User: I want to learn what makes a nanobody better against a DUF2249 domain-containing protein from Actinomycetota. The target's sequence is: MSDATPIPLPESRGCGCSTPATGVPELDARLLPRAVRHAAVLGAFDAVPAGGALDLVTPHRPTPLLRQIAAKLDGQVSVVELEHGADEWRGRITREAVAG
The starting nanobody is: QVQLQESGGGLVQPGGSLRLSCAASGFTVSRYDMGWFRQAPGKEREFVAASGYIFDSTNYADSVKGRFTISTDNAKNTVYLQMNSLNSGDTAVYYCAATNTFRGGPTRESYFKYWGQGTQVTVSS

Here is the predicted structure of the unmutated complex.
């Protein structure tokens, strides 16, 4: 009785051509070596489209890094603090769409 | 649930001083961006001062720099605006504002979600 949902072949384009994700991607900077953390986060943010967001996880509230992101984006960024704990800060950083 | 209540407005002579208070409830002022705005009769509401949490910045409108100071008392969950050297151009209703969505650009009225009812400051000329 196995039901075959034979995915007759998974959607043939499942790989790097995947369906659009519905969630906000997350970057846990605690997993990055400290020496490259700022550059890696700034670089990851370059891949975030206008109107898109990235959830950033750090050990502590990363005010210097957030200032660098804001300076890089000419102030076109907003933050929502999702978590503030002893060993975890989590924020959703949105790259604001250009206002016209 | 989030509420802001301004107080301390009144009539003051030119050159005088006044301190406005904004008592907050439903949130902790030290974890929000707090701001003061004002609206004179017939004019749009304009930015006066702001104290930021996430970006840790304090900003003032050019017209009040050096005369006004924003500060907080975390134990009382209250934000203040100390206003010195007042002149007739400072006559307005002053509003306290708060937000927990933190913006990286210049402070704008549209950034703030929560508003008090305002307190009148009148500088007699």
């Amino acid at each position: 009785m196995s039901d075959a949902t034979p995915i007759p072949l998974p959607e043939s384009r499942g790989c790097g051509c995947s369906t659009p994700a519905t969630g906000v991607p997350e970057l846990d900077a605690r997993l990055l070596p400290r020496a490259v953390r700022h550059a890696a986060v700034l670089g990851a943010f370059d891949a975030v489209p206008a109107g898109g967001a990235l959830d950033l996880v750090t050990p502590h509230r990363p005010t210097p890094l957030l200032r660098q992101i804001a300076a890089k984006l000419d102030g076109q960024v907003s933050v929502v603090e999702l978590e503030h704990g002893a060993d975890e800060w989590r924020g959703r950083i949105t790259r604001e769409a250009v206002a016209g | 649930q989030v509420q802001l209540q301004e107080s301390g407005g009144g009539l003051v002579q030119p050159g005088g001083s006044l301190r406005l208070s904004c008592a907050a409830s439903g949130f902790t002022v030290s974890r929000y961006d707090m701001g003061w705005f004002r609206q004179a009769p017939g004019k749009e509401r304009e930015f006066v001062a702001a104290s930021g949490y996430i970006f840790d910045s304090t900003n003032y409108a050019d017209s009040v720099k050096g005369r006004f100071t924003i500060s907080t008392d975390n134990a009382k969950n209250t934000v203040y605006l100390q206003m010195n050297s007042l002149n007739s151009g400072d006559t307005a209703v002053y509003y306290c504002a708060a937000t927990n969505t933190f913006r990286g650009g210049p402070t704008r009225e549209s950034y703030f979600k929560y508003w008090g009812q305002g307190t009148q400051v009148t500088v007699s000329s």
Where on the target does it sit?

Expert: In the model, it covers a patch built from a helix, neighbouring strands and two loop positions. The target's Thr63, Leu66, Arg67 and Ala70 lie in helices, Val77 to Glu81, His84 and Trp89 in strands, and Arg61 and Glu96 in loops. So the patch mixes a greasy strip, rich in valine, with charged residues of both signs. Residues are numbered sequentially along each chain as shown.

User: And which parts of the nanobody touch it?

Expert: Arg31 in CDR1 lies against the target's His84. In CDR2, Tyr53 meets Arg61 and Glu81, Ile54 and Phe55 cover hydrophobic ground, and Asp56 pairs with Arg67. In CDR3, Thr101, Phe102 and Arg103 rest on the strand, while Gly104 and Gly105 bond to it through their backbones. Nothing here has been measured in a lab: the structures are computed, and each swap is judged by how a structure prediction model scores the interface.

User: Let's start late in CDR3, with glutamine in place of Lys113. How does that variant do?

Expert: It scores above the starting design, so it becomes the current lead. The contacts don't explain why: neither the old lysine nor the new glutamine has a steady contact with the target. The swap removes a positive charge, but any link between that and the result is a guess.

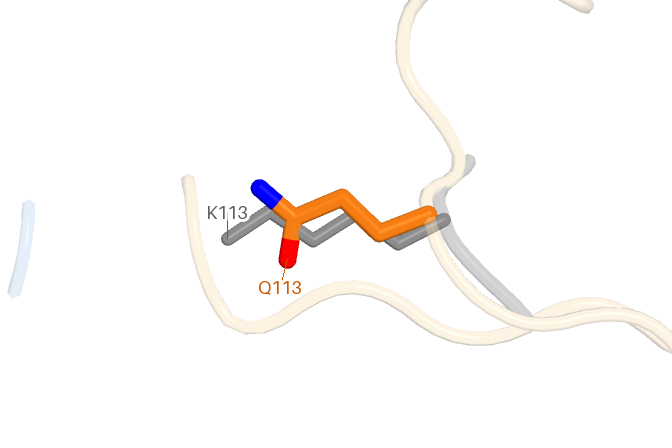
Close-up of glutamine in place of Lys113, with the old side chain in gray and the new one in orange; no target residue is close enough to be drawn in blue. These views use one predicted model apiece and draw its polar contacts as dashes; some don't hold up in repeat predictions, and the text doesn't count them.

User: Next is a double variant: glutamic acid in place of Tyr53 in CDR2, and valine in place of Thr101 in CDR3. What happens?

Expert: The pair is computed to be unfavorable, and the current lead stays. Tyr53 had packed on the target's Arg61 and Glu81 and hydrogen-bonded to Glu81 and His84. Glu53 keeps only a salt bridge with Arg61. Position 101 still packs on Val80, as before. A plausible reason is that a negative side chain suits Arg61 but not nearby Glu81, though this variant alone can't separate the two swaps.

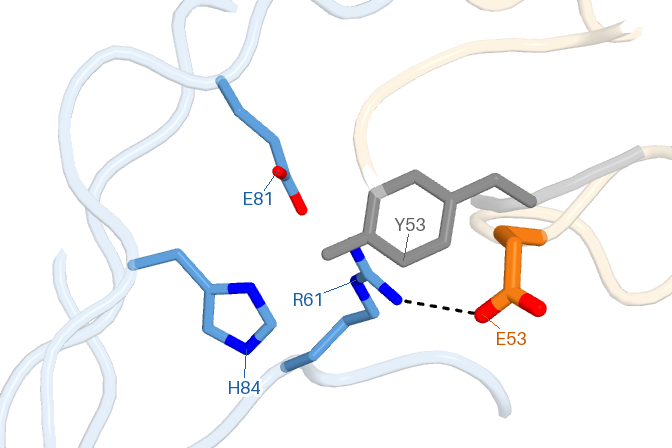
Close-up of glutamic acid in place of Tyr53, with the target's Arg61, Glu81 and His84.

User: What about arginine in place of Gly105, in CDR3?

Expert: The modelled interaction gets much weaker, so this swap is not carried forward. Gly105 shares a backbone hydrogen bond with the target's Gly75, and Arg105 has no steady contact at all. Arg31 also loses its hydrogen bond to His84. Perhaps there is little room for a large side chain where glycine had none.

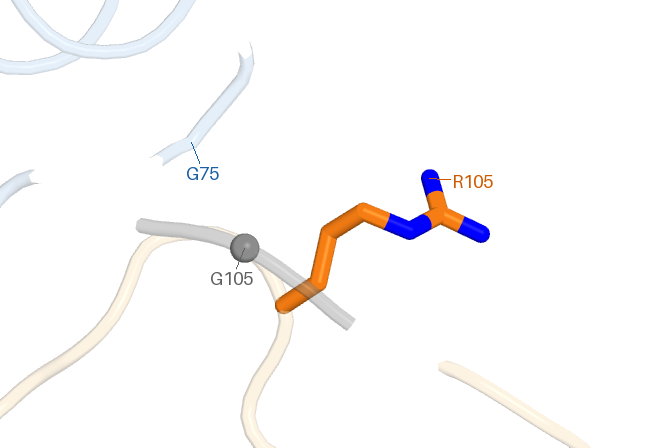
Close-up of arginine in place of Gly105, with the target's Gly75.

User: Back to CDR2, then. How does phenylalanine in place of Tyr53 fare?

Expert: It is predicted to weaken binding by a wide margin, and tyrosine stays in the lead. The ring still packs on Arg61, but the contacts with Glu81 and the hydrogen bond to His84 are gone. The swap removes just one hydroxyl group, so the likely inference is that a purely greasy ring is a poor partner for the polar residues here.

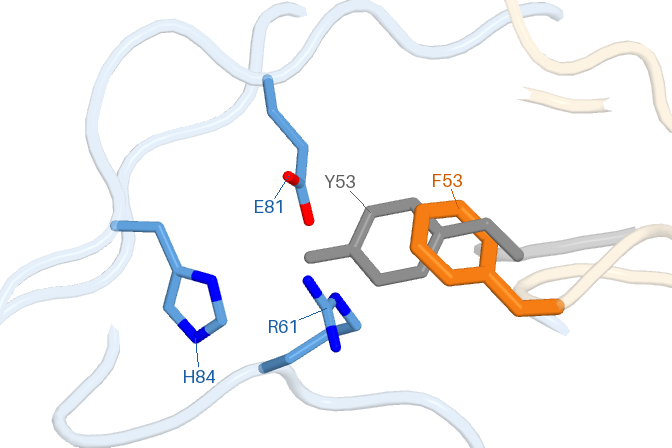
Close-up of phenylalanine in place of Tyr53, with the target's Arg61, Glu81 and His84.

User: Two positions along is Phe55. What if serine takes its place?

Expert: That scores far below the current lead, which is unchanged. Phe55 packs on the target's Leu66, Ala70 and Val79, and its backbone hydrogen-bonds to Arg67. The model can't place Ser55 with confidence. A small polar side chain probably can't fill in for an aromatic ring on such a hydrophobic surface.

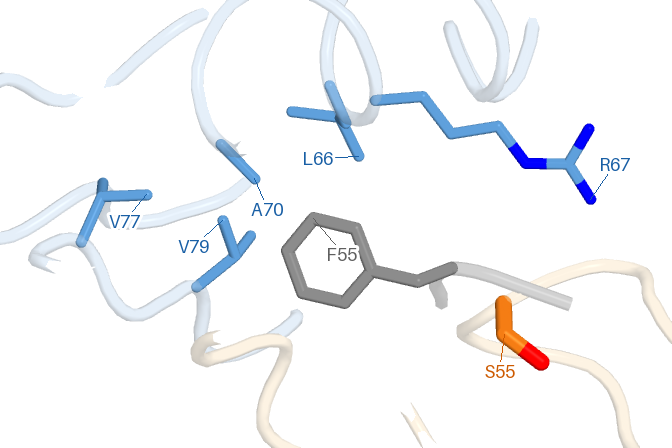
Close-up of serine in place of Phe55, with the target's Leu66, Arg67, Ala70, Val77 and Val79.

User: Now another pair in CDR3: lysine in place of Asn100, and threonine in place of Arg103.

Expert: Together they are computed to be strongly unfavorable, and neither is kept. Asn100 only grazes Val79, Val80 and Glu81, whereas Arg103 packs on Ser78 and forms a salt bridge with Glu96. Neither replacement settles into a reliable position. Threonine has no charge to offer Glu96, which may matter, but the blame can't be divided between the two swaps.

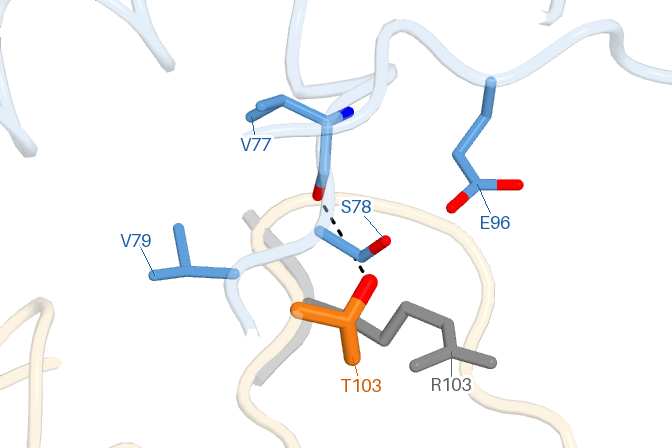
Close-up of threonine in place of Arg103, with the target's Val77, Ser78, Val79 and Glu96.

User: Does serine do any better in place of Tyr53? It keeps a hydroxyl but drops the ring.

Expert: No, the modelled interaction becomes far weaker, and the lead keeps its tyrosine. Ser53 has no dependable placement, so the packing on Arg61 and Glu81 and the hydrogen bonds to Glu81 and His84 all go. Set beside the phenylalanine result, this suggests that neither a ring alone nor a hydroxyl alone is enough at position 53.

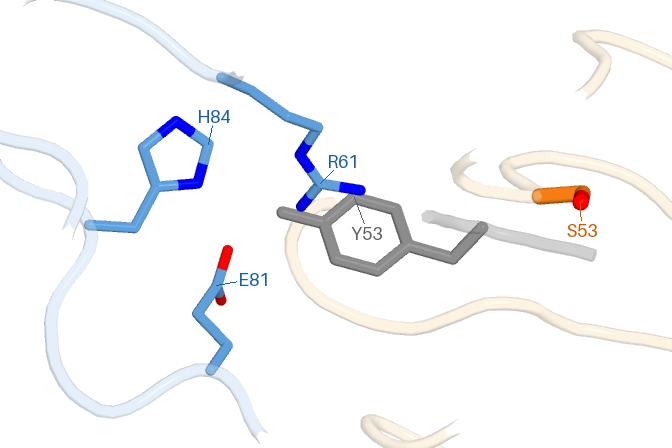
Close-up of serine in place of Tyr53, with the target's Arg61, Glu81 and His84.

User: Valine in place of Thr101 has only appeared as half of a pair. What does it do alone?

Expert: On its own it is predicted to strengthen binding, and the variant becomes the current lead. Both side chains pack on the target's Val80, and valine, being more hydrophobic, may simply suit that neighbour better. Tyr53's backbone hydrogen bond to Arg61 is lost along the way, evidently without spoiling the score. The result also points to glutamic acid at position 53 as the source of the earlier pair's trouble.

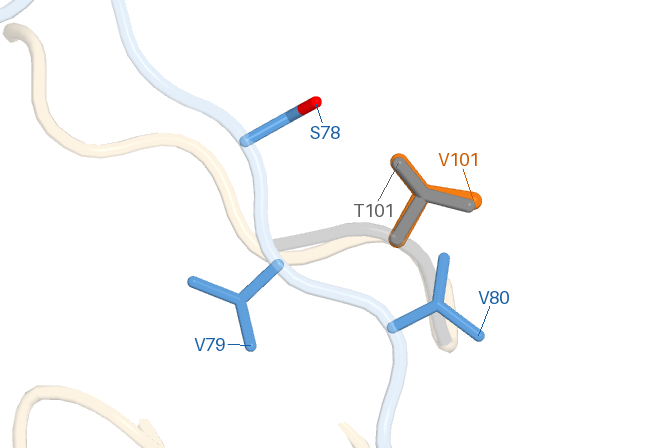
Close-up of valine in place of Thr101, with the target's Ser78, Val79 and Val80.

User: With Val101 in place, how about leucine for Gly105? It is bulky like arginine, but uncharged.

Expert: It scores below the current lead, so Gly105 stays, though the drop is less severe than arginine's was. Leu105 again has no steady contact, the hydrogen bond with Gly75 disappears, and so does the neighbouring one between Gly104 and Val77. Since leucine carries no charge, size looks like the more probable common problem.

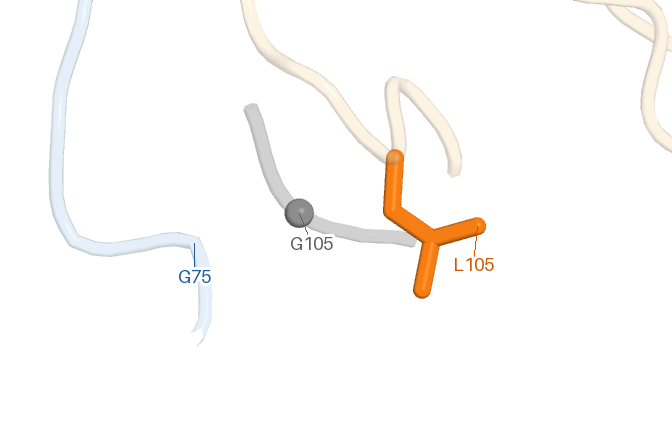
Close-up of leucine in place of Gly105, with the target's Gly75.

User: Here is a pair of aromatic swaps: phenylalanine in place of Ile54 in CDR2, and tyrosine in place of Phe102 in CDR3.

Expert: The combination is predicted to weaken binding greatly, and the lead is unchanged. Tyr102 keeps both the packing on Val79 and the backbone hydrogen bond with it. The visible changes are in CDR2: Phe54 reaches Leu66 but gives up Arg61, Glu81 and the backbone hydrogen bond to Thr63, while Tyr53 no longer packs on Glu81. That casts suspicion on the bulkier residue 54, but without the single swaps it remains a suspicion.

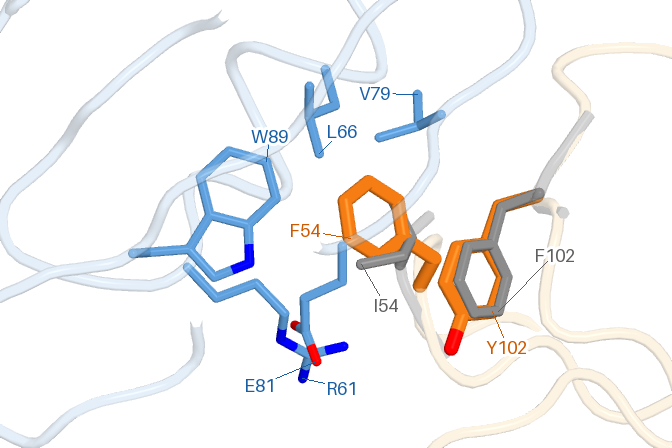
Close-up of phenylalanine in place of Ile54 and tyrosine in place of Phe102, with the target's Arg61, Leu66, Val79, Glu81 and Trp89.

User: The lead has changed since phenylalanine was tried in place of Tyr53. Is the answer different now?

Expert: The direction is the same: the swap is computed to be unfavorable, if less drastically than before, and Tyr53 remains. Phe53 still packs on Arg61 but loses its contacts with Glu81, and Ile54 no longer packs on Trp89. The missing hydroxyl is again the likeliest reason.

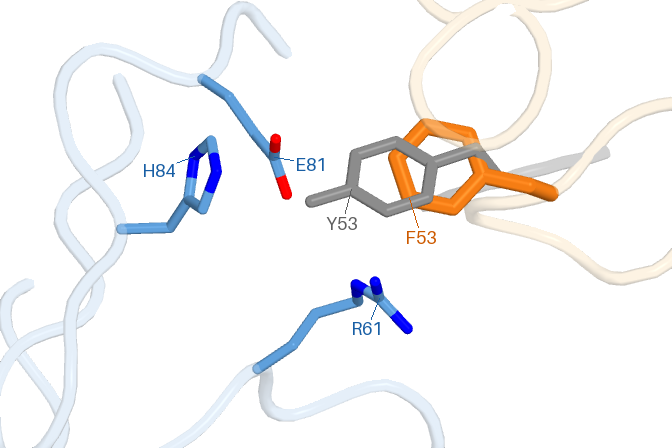
Close-up of phenylalanine in place of Tyr53 in the newer lead, with the target's Arg61, Glu81 and His84.

User: Could histidine in place of Tyr53 combine a ring with hydrogen bonding?

Expert: It does in the model, yet the variant still scores below the current lead and is set aside. His53 hydrogen-bonds to both Arg61 and Glu81 and packs on Arg61, but not on Glu81. Elsewhere, Asp56 loses its backbone hydrogen bond to Arg67, and Arg103 stops packing on Ser78. Histidine's smaller ring may cover less surface, but the contacts give no clear-cut reason.

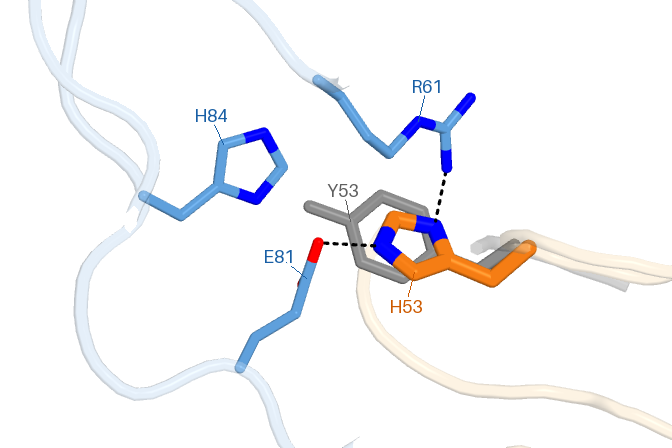
Close-up of histidine in place of Tyr53, with the target's Arg61, Glu81 and His84.

User: Next, two CDR3 neighbours change at once: leucine in place of Phe102 and phenylalanine in place of Arg103.

Expert: The modelled interaction gets far weaker, and both original residues stay. Phe102 packs on Val79 and shares a backbone hydrogen bond with it, while Arg103 packs on Ser78. Neither new side chain is placed with any certainty. The variant trades an aromatic ring for an aliphatic chain and a charge for a greasy ring, and it doesn't show which matters more.

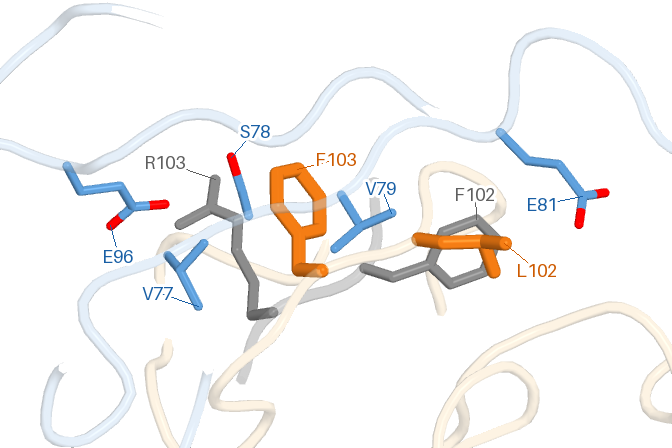
Close-up of leucine in place of Phe102 and phenylalanine in place of Arg103, with the target's Val77, Ser78, Val79, Glu81 and Glu96.

User: And tryptophan in place of Tyr53, a larger ring?

Expert: Binding is predicted to suffer badly, so tyrosine holds its place. Trp53 still packs on Arg61 and Glu81 but lacks the hydrogen bond to Glu81. Next door, Ile54 and Phe55 lose their backbone hydrogen bonds to Thr63 and Arg67. The extra bulk may be disturbing the rest of CDR2.

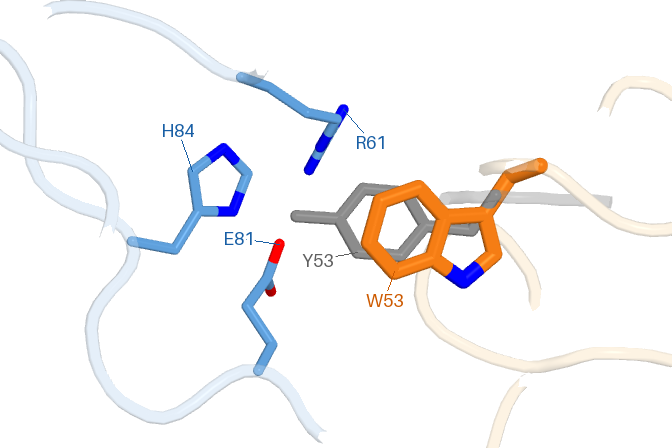
Close-up of tryptophan in place of Tyr53, with the target's Arg61, Glu81 and His84.

User: What does lysine do in place of Phe102, with nothing else altered?

Expert: It scores far below the current lead and is dropped. Phe102's packing on Val79 and its backbone hydrogen bond there both vanish, and Lys102 has no trustworthy position. A flexible, charged chain is probably a poor match for a valine.

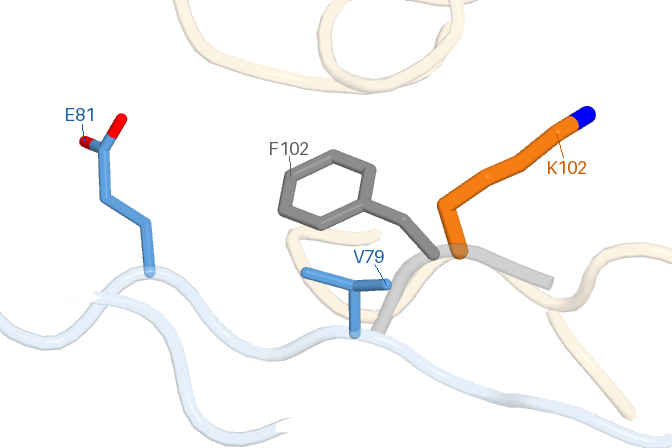
Close-up of lysine in place of Phe102, with the target's Val79 and Glu81.

User: Position 102 once more, this time in a pair: histidine in place of Phe102 and leucine in place of Gly104.

Expert: This pair is computed to be favorable, and the variant becomes the current lead. His102 keeps the packing and the backbone hydrogen bond with Val79. Leu104 gives up Gly104's backbone hydrogen bond with Val77 but packs on Ala70, and Gly105's bond with Gly75 goes too. A likely reason is that leucine adds hydrophobic contact where glycine had no side chain, though the two swaps were never separated.

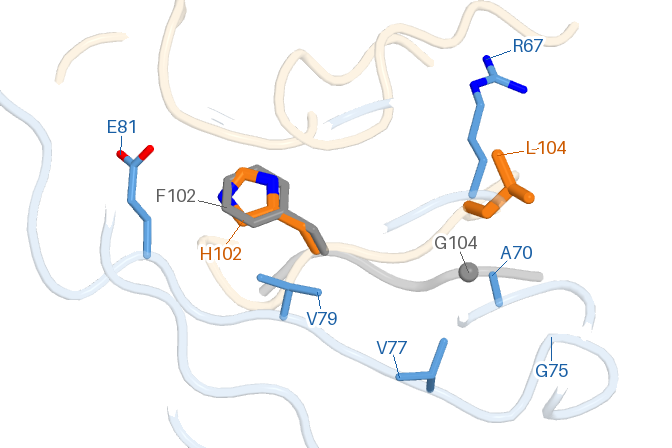
Close-up of histidine in place of Phe102 and leucine in place of Gly104, with the target's Arg67, Ala70, Gly75, Val77, Val79 and Glu81.

User: How about histidine at two places: in place of Arg31 in CDR1, and in place of Ile54 in CDR2?

Expert: Together these are predicted to weaken binding severely, and the lead stays as it is. His31 keeps hydrogen bonds to Glu81 and His84 but not Arg31's salt bridge with Glu81. His54 packs more widely, yet loses the backbone hydrogen bond to Thr63, and Tyr53 lets go of Glu81. Losing arginine's full charge beside Glu81 may contribute, but the swaps can't be judged separately.

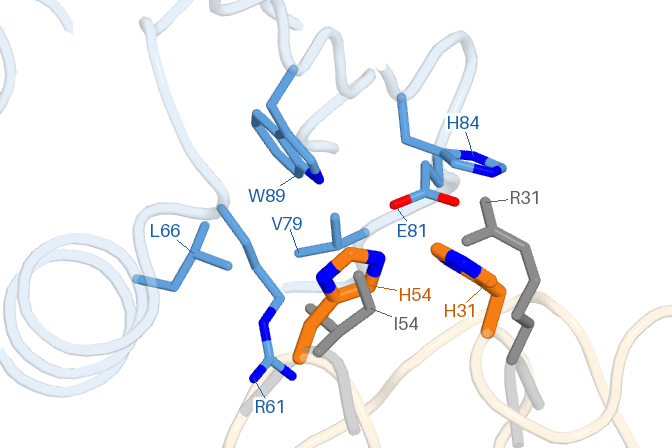
Close-up of histidine in place of Arg31 and histidine in place of Ile54, with the target's Arg61, Leu66, Val79, Glu81, His84 and Trp89.

User: So which design comes out on top overall?

Expert: The one carrying Gln113, Val101, His102 and Leu104, which is computed to score far above the starting nanobody. Its sequence is: QVQLQESGGGLVQPGGSLRLSCAASGFTVSRYDMGWFRQAPGKEREFVAASGYIFDSTNYADSVKGRFTISTDNAKNTVYLQMNSLNSGDTAVYYCAATNVHRLGPTRESYFQYWGQGTQVTVSS

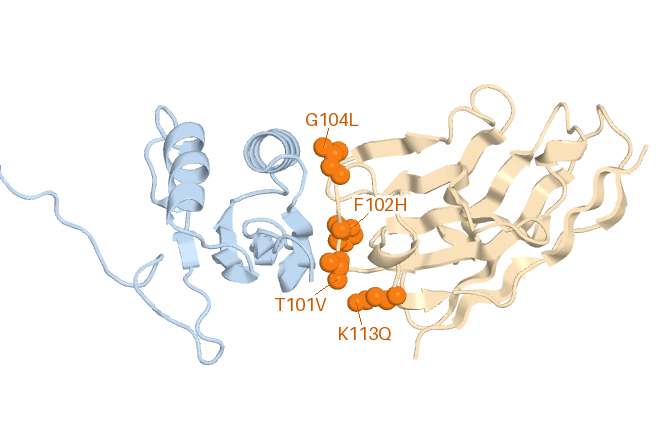
The whole final complex, with the target in pale blue, the binder in pale orange, and the side chains that differ from the start as orange spheres.

User: What, then, does this target want from a binder?

Expert: The predictions favor tyrosine at position 53, where a ring and a hydroxyl together face Arg61 and Glu81. Phenylalanine, serine, histidine and tryptophan all score lower there, and glutamic acid very probably does too. Position 55 favors a large aromatic over the hydrophobic patch of Leu66 and Val79; serine fails there in the model.

In CDR3, valine at 101 suits Val80. Position 102 does well with an aromatic ring against Val79, either phenylalanine or, paired with Leu104, histidine; lysine is strongly disfavored. Leucine at 104 looks useful beside Ala70, but its share of the credit is unsettled. Next to it, Gly105 is best left alone, since both larger side chains tried there score lower.

Arg31, Ile54 and Arg103 also appear worth keeping: Arg31 pairs with Glu81, Arg103 with Glu96, and Ile54 packs on Val79. That advice is less certain, because they changed only alongside other residues. The gain from Gln113 is predicted too, but no contact accounts for it. In short, the predictions favor hydrophobic side chains along the valines and polar or charged ones only where they meet a suitable partner, and they count against bulk at 105 and a lost ring at 53 or 55.